# Fitting a helical minibinder to HmuV

A surface that mixes greasy and charged side chains poses two problems at once. A binder must cover the nonpolar groups closely enough to exclude water, without burying a charge that has no partner. The site considered here, on the hemin import ATP-binding protein HmuV, is such a surface, with phenylalanine, leucine and methionine interspersed among arginines and acidic residues. All structures and outcomes below come from computation, not measurement.

Target sequence: MKATGVSVSLGGRTVVSSVDLHVSPGEVVALVGPNGAGKSSLLAAVSGDLPSSGEVMVDERPLDSYKPIELARLRAVLPQKAALSFPFTVGEVVRMGRAPWSGRPEAAEDEDAVAEAMELTETTGFAARPFPALSGGEQARVALARVLAQRTPLLLLDEPTAALDLRHQELVLSVTRARAASGTAVIVVLHDLSLAAAYADRACVLAAGRVRSEGPPSSVFTPELLSEVYQHDVEVLPHPRTGTPLVVPRRP

Starting binder, 66 residues: QRRKRLKKLQKMLKEMKKKLKKLEKELKKNKDNEEKILELIREIRIVRDQLAFLEDYIKKKFFKNQ

Folding the sequences together gives this model.
Amino acid sequence: MKATGVSVSLGGRTVVSSVDLHVSPGEVVALVGPNGAGKSSLLAAVSGDLPSSGEVMVDERPLDSYKPIELARLRAVLPQKAALSFPFTVGEVVRMGRAPWSGRPEAAEDEDAVAEAMELTETTGFAARPFPALSGGEQARVALARVLAQRTPLLLLDEPTAALDLRHQELVLSVTRARAASGTAVIVVLHDLSLAAAYADRACVLAAGRVRSEGPPSSVFTPELLSEVYQHDVEVLPHPRTGTPLVVPRRP
Amino acid sequence: QRRKRLKKLQKMLKEMKKKLKKLEKELKKNKDNEEKILELIREIRIVRDQLAFLEDYIKKKFFKNQ
């Protein structure tokens, strides 16, 4: 996926201004920045959920040239917080990820894809439970399982760790990293900069609707840039064992 | 049995279509609120995905090979 000069206007206001963003097969790109920076609007634009100007190319074709079913076979979207009004079971929710493949040879994989996605997200034991009856963290893991079961070459994940404790945050990002290692392209919106540094190949720092910096987290996550972007003194320390950037606010 | 399940699924489908129409109307009303626009777009995606799944499931389970 390659986005060039992408802009989004909502309510007559420009919320994303001429943004370039790309992700290659096997790559994890973290999209980071303060609230109101345009992260969700940008992700919605590149997924096709929100009208935008500029160019978004998926598999070397313009986003607008795809039928909805064709696009559903190329990218899966995990939206920020899903409120389900209808009492689907967990098993039914995960199986929704297979719908784009109905009537195609890939549908032979349906049972394996659903089972694998549920095992990876530790949701197998919930299969018969109504989705609305789950905790927020359980719902988040089931929503990810649905997205994984879709088995697309592109994943667009909007805050997949937001409702999770430490163990399940690590689980979700480890599973995401493993999918990238098998050739999937991933864009993930993260609030925790240390998690972005640990799991992403590249980070894209968005502020006020514009890309401020892009590259490896070790190059992009500087105290100077992050302090300016987040409007608070930020320290960046190398992890003593791995060297990975640890990003913390400066406290007295 | 089979008829009862089909009728339940068709009722659910009708309710999801009503929900989608309501969300689309609400989106048109909220032209000036970025946060609300994004929330509605997320909900619309979810309901559309559920509709697509359920329509396909009903077709395959009850109406295939016509």

The binder's first helix meets target F86 and F88. Its second supplies most of the interface, running from target L10 past D49 and P79 to M96 and S102. Each trial makes substitutions in the baseline, the best design so far.

## Trial 1

With F to N at position 53 and D to T at position 56, predicted binding deteriorates sharply. Binder F53 lies against target F88, R95 and M96. Asparagine hydrogen-bonds to the M96 backbone and touches A99 but leaves F88 and R95, while threonine trades a hydrogen bond to target S102 for contact with A99. The new polar bond probably cannot repay the lost aromatic surface, although either substitution may contribute.

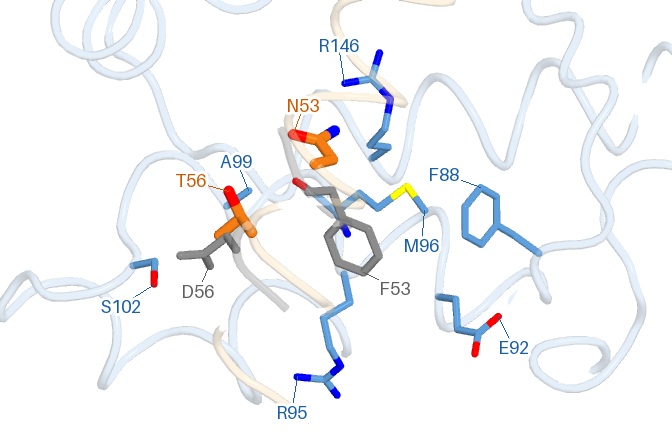
F to N at position 53 and D to T at position 56 near target F88, M96 and S102, with old side chains gray, new ones orange and target residues blue. Here and below, any dashes link polar atoms that lie close in one sampled model; the text goes by what most predictions agree on, which may be fewer bonds.

## Trial 2

The variant with L to K at position 38, R to K at position 45 and F to D at position 53 behaves in the model as a severely compromised binder. In the baseline, binder L38 meets target S40 and S41, and binder R45 forms a salt bridge with target D49. The variant cannot be placed reliably, so its contacts are unknown. Putting charges at two nonpolar contact positions is a plausible cause.

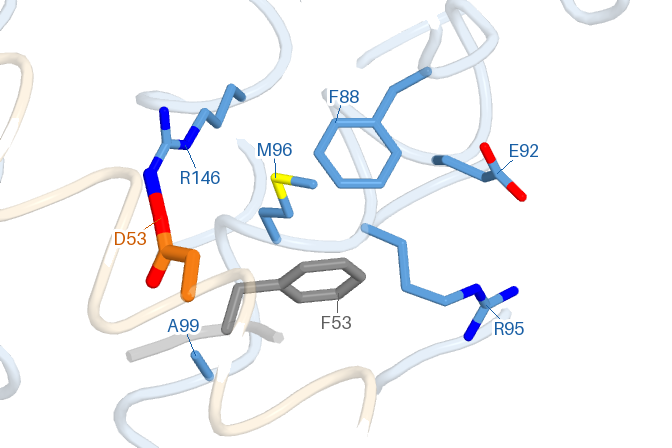
F to D at position 53, with target F88, R95 and M96.

## Trial 3

On changing E to Y at position 34 and R to E at position 45, predicted binding suffers. Tyrosine keeps the contacts with target L10 and V15 and adds R13. Glutamate, however, replaces the salt bridge with a like charge beside target D49, and binder K31 loses its backbone hydrogen bond to target G11. Repulsion is the likelier culprit.

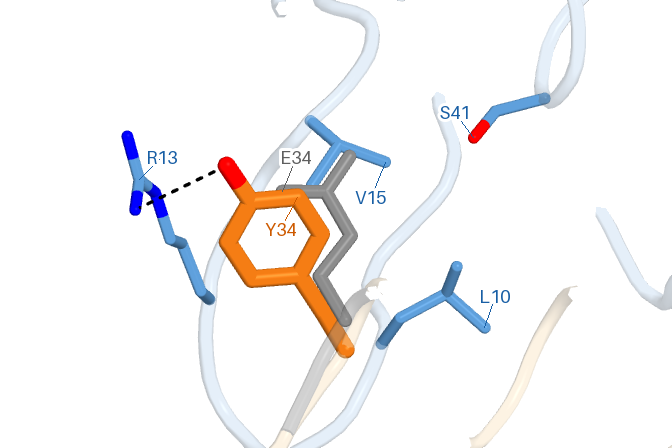
E to Y at position 34, with target L10, R13 and V15.

## Trial 4

In the variant with D to S at position 32 and K to H at position 60, the modelled interaction is preserved. Loop position 32 only grazes target G11 with either side chain. Histidine gives up the lysine's hydrogen bond to target S102, which suggests that this peripheral bond is dispensable. The baseline stays, since a tie does not replace it.

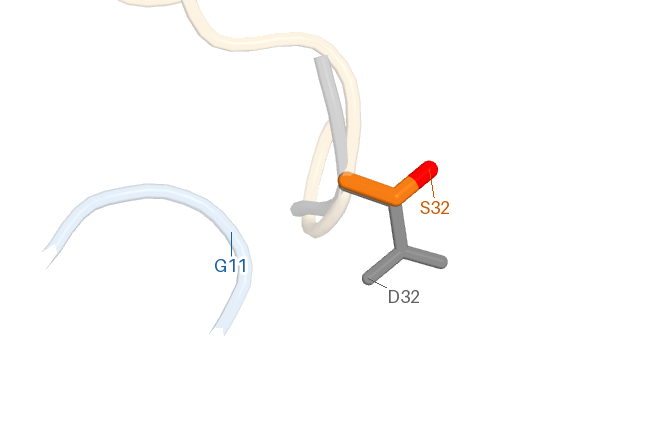
D to S at position 32, beside target G11.

## Trial 5

For K to E at position 19 and Q to I at position 50, predicted binding holds steady. Glutamate lets go of target F86, and binder E15 and M16 also shed contacts. Isoleucine keeps the glutamine's contacts with target F88 and M96 but not L84. A nonpolar side chain may suit this patch well enough to offset the losses, or they may matter little.

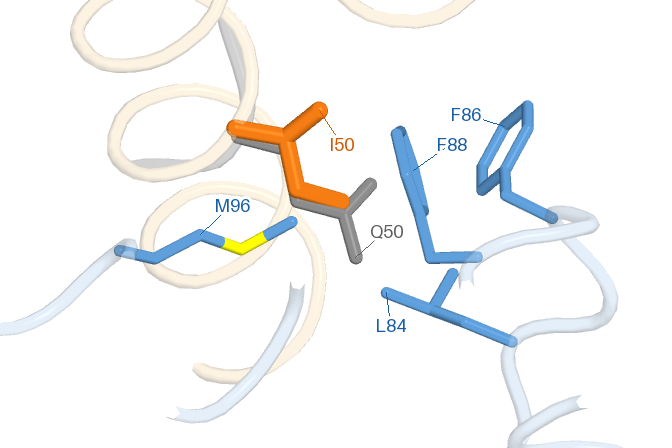
Q to I at position 50, with target L84, F88 and M96.

## Trial 6

The variant with D to Q at position 32, F to M at position 53 and D to N at position 56 is predicted to be a poorer binder. Methionine meets target M96 and A99 but not F88 or R95, and binder M16 and Q50 also lose F88. Neither new amide makes a lasting contact. Hydrophobicity alone appears insufficient at position 53, though the lost bond to target S102 clouds the comparison.

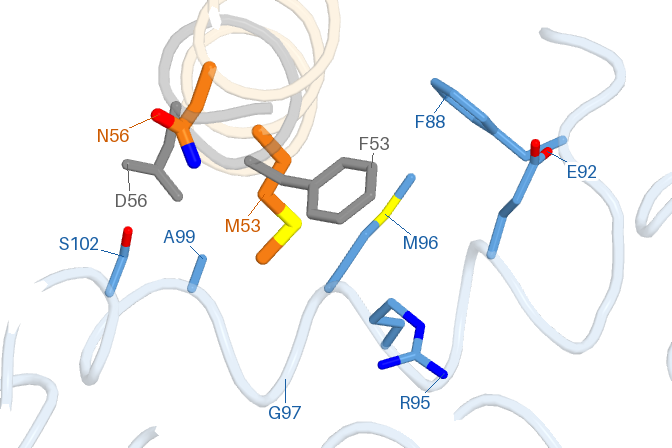
F to M at position 53 and D to N at position 56, with target F88, M96, A99 and S102.

## Trial 7

On changing E to V at position 34, R to E at position 45 and Q to Y at position 50, predicted binding suffers badly. Valine and tyrosine retain their predecessors' partners, whereas glutamate again faces the negative charge of target D49. Nearby, binder R42 loses target Q80 and binder I46 loses P79. The charge reversal is the shared suspect with trial 3, though the bulky tyrosine may add to the cost.

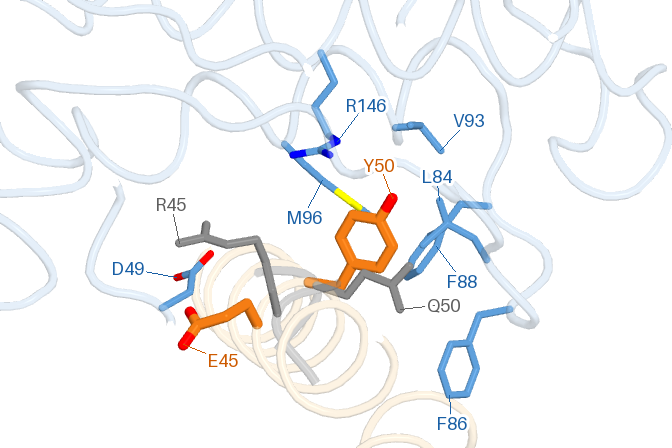
Q to Y at position 50 and R to E at position 45, with target D49, F88 and M96.

## Trial 8

With K to S at position 31 and Q to F at position 50, the modelled interaction is maintained. The hydrogen bond to target G11 survives, as befits a bond between backbones. Phenylalanine keeps target F88 and M96 and exchanges L84 for F86, while binder E15 and M16 lose contacts with the target's aromatic pair. The ring seems to redistribute contact without improving it.

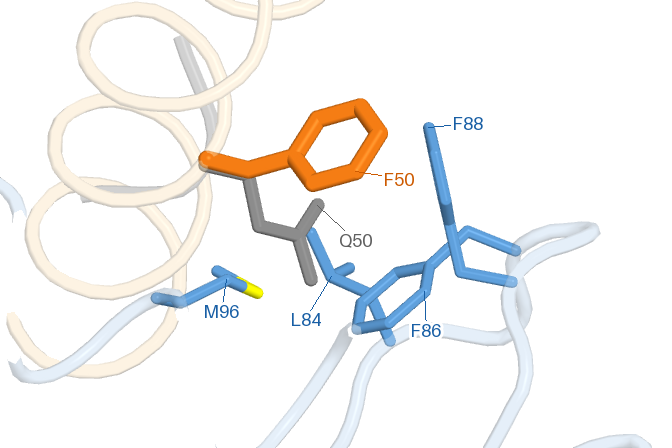
Q to F at position 50, with target L84, F86, F88 and M96.

## Trial 9

For K to Y at position 19, R to S at position 42 and F to I at position 53, predicted binding deteriorates greatly. Tyrosine fails to hold target F86, and serine only brushes P79, where arginine lay along both P79 and Q80. Isoleucine reaches just A99, abandoning F88, R95 and M96. Contact thins in several regions, so the blame cannot be assigned.

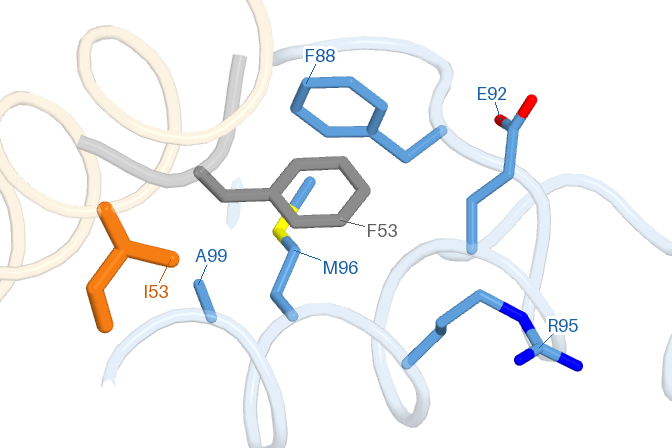
F to I at position 53, with target F88, R95, M96 and A99.

## Trial 10

The variant with M to N at position 12, D to N at position 32 and R to Q at position 45 behaves as a weaker binder in the prediction. Position 12 keeps target F86 but loses F88, binder M16 loses both, and position 32 remains marginal. Neutral glutamine scarcely reaches target D49. Avoiding repulsion may therefore not be enough at position 45, although the loosened first helix could also explain the result.

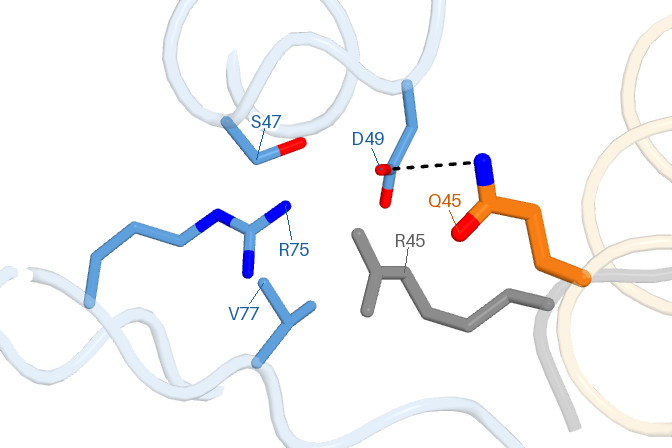
R to Q at position 45, with target D49, R75 and V77.

## Trial 11

On changing L to M at position 38, F to L at position 53 and K to V at position 60, predicted binding suffers. Methionine adds contact with target L10, and valine drops the seemingly dispensable bond to S102. Leucine, like methionine in trial 6, meets target M96 and A99 but misses F88 and R95. The pattern suggests that position 53 needs a broad ring.

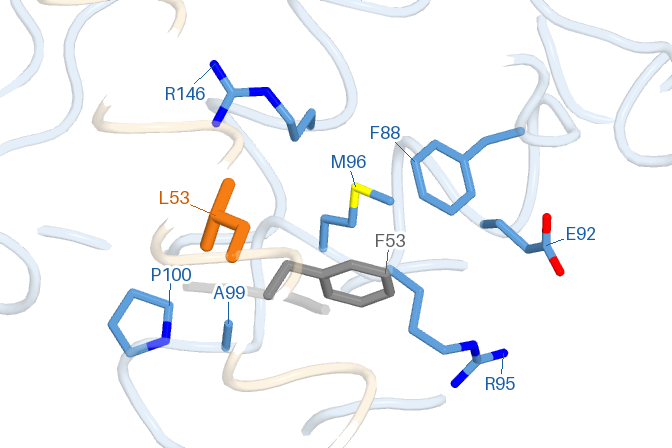
F to L at position 53, with target F88, R95, M96 and A99.

## Trial 12

In the variant with E to L at position 15, M to I at position 16 and R to L at position 42, the computed interaction is preserved. Both first-helix replacements keep their aromatic partners. L42 leaves target P79 and Q80, and the backbone bond to G11 disappears, but binder E39 gains a salt bridge with target K81 and binder L38 reaches L50. Gains and losses apparently balance.

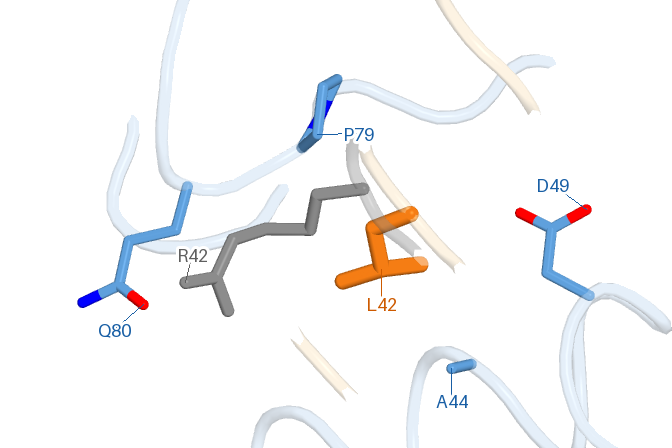
R to L at position 42, with target A44, D49, P79 and Q80.

## Trial 13

For E to W at position 15 and I to N at position 41, predicted binding deteriorates. Tryptophan meets target S85 instead of F86, and binder M16 loses both F86 and F88. Asparagine keeps target L50 but loses D49, and an amide is a poor match for a leucine. Either a disturbed first helix or this polar mismatch could be responsible.

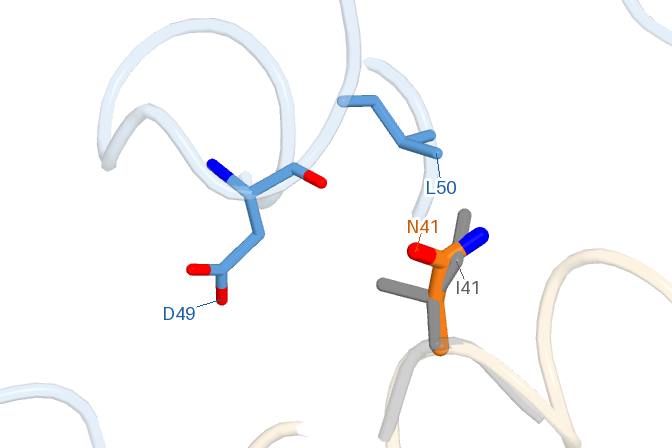
I to N at position 41, with target D49 and L50.

## Trial 14

The variant with I to L at position 41, Q to H at position 50 and F to W at position 53 is predicted to be an improved binder. Leucine keeps a nonpolar contact with target L50, and histidine meets F86, F88 and M96. Tryptophan retains target F88 and M96 and, in place of R95, reaches E92 and A99. Binder E43 and V47 also gain target L84 and F86, respectively.

The larger ring plausibly spans a patch that non-aromatic residues only partly cover, but its contribution is not isolated. All three substitutions enter the baseline.

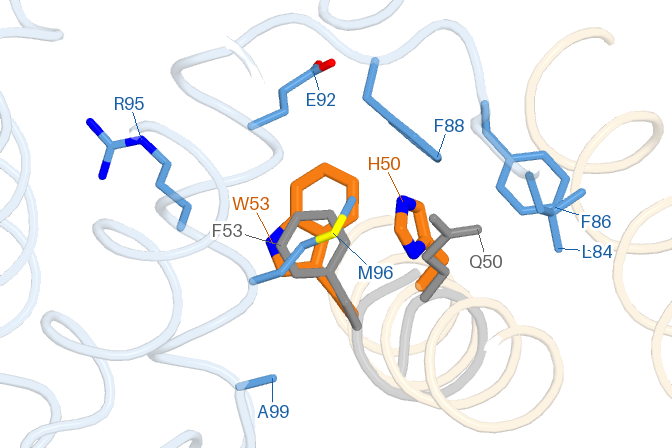
F to W at position 53 and Q to H at position 50, with target F86, F88, E92 and M96.

## Trial 15

On changing R to H at position 42 and E to K at position 43, predicted binding suffers. Histidine still meets target P79 and Q80, lysine still meets L84, and binder L38 and I46 even gain contacts. The contacts do not explain this decline.

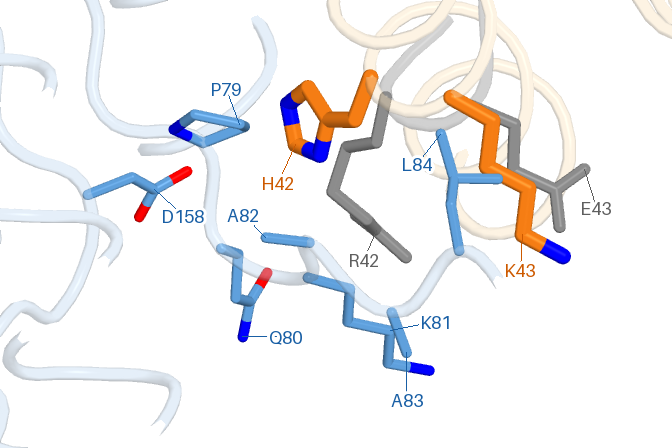
R to H at position 42 and E to K at position 43, with target P79, Q80 and L84.

## Trial 16

In the variant with D to M at position 49 and H to A at position 50, the modelled interaction is strengthened. The binder's D49 forms a salt bridge with target R146; methionine gives that up and lies against both R146 and M96. Alanine keeps target F88 and M96 but releases F86, which binder M12 and K19 now contact. Binder R42 gains a hydrogen bond to the target Q80 backbone.

Burying a carboxylate costs hydration energy, so nonpolar contact may be worth more here than the ion pair, and alanine may allow a closer fit. The two substitutions enter the baseline together.

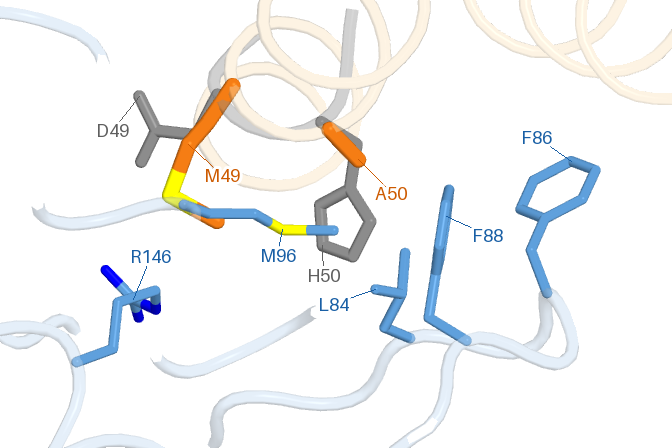
D to M at position 49 and H to A at position 50, with target F88, M96 and R146.

## Trial 17

For R to M at position 42, L to E at position 54 and D to N at position 56, predicted binding deteriorates. Methionine meets target D49 and P79 but cannot reproduce the hydrogen bond to Q80. Position 54, previously without a stable contact, now sets a charge against target F88, and asparagine loses the bond to S102. Each change is a plausible cost.

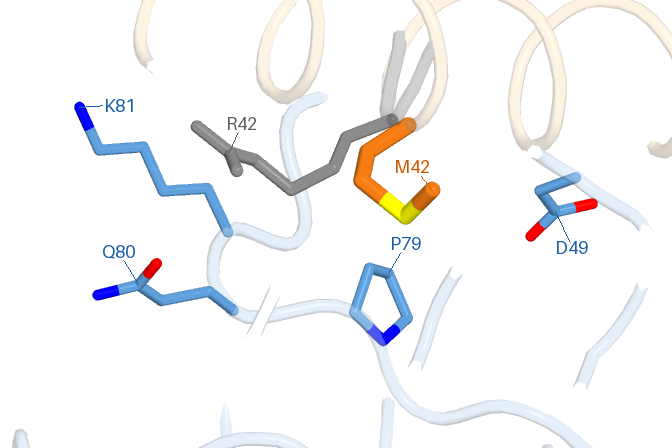
R to M at position 42, with target D49, P79 and Q80.

## The resulting design

The best design is that of trial 16, which differs from the start by L41, M49, A50 and W53. It is predicted to bind far better, with a confidently modelled interface.

Final sequence: QRRKRLKKLQKMLKEMKKKLKKLEKELKKNKDNEEKILELLREIRIVRMALAWLEDYIKKKFFKNQ

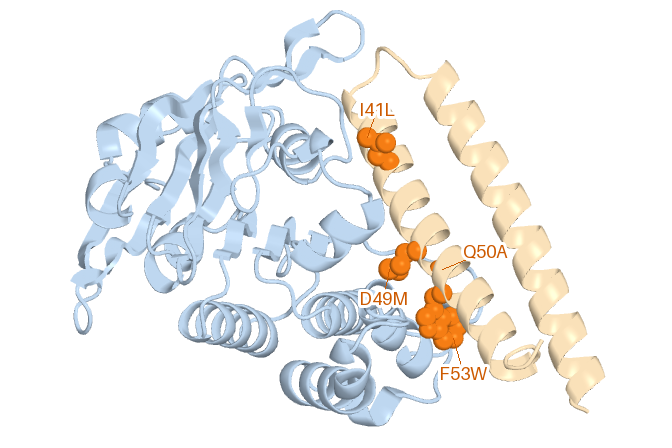
The final complex, with the target pale blue, the binder pale orange and side chains that differ from the start as orange spheres.

## What the target wants

The predictions favor a nonpolar cluster over target F88 and M96: a large aromatic at binder position 53, methionine at 49 and alanine at 50, although position 50 tolerates several larger residues. Hydrophobic side chains at 12 and 16 cover target F86 and F88, and leucine at 41 suits target L50. Among polar contacts, the predictions favor arginine at 45, paired with target D49, and more tentatively arginine at 42 beside Q80 and aspartate at 56 beside S102. Binder positions 31, 32 and 60 appear permissive.

Because substitutions were made in groups, these preferences are inferences. The clearest things to avoid are a non-aromatic residue at position 53 and the loss of arginine at 45, especially to an acid facing target D49.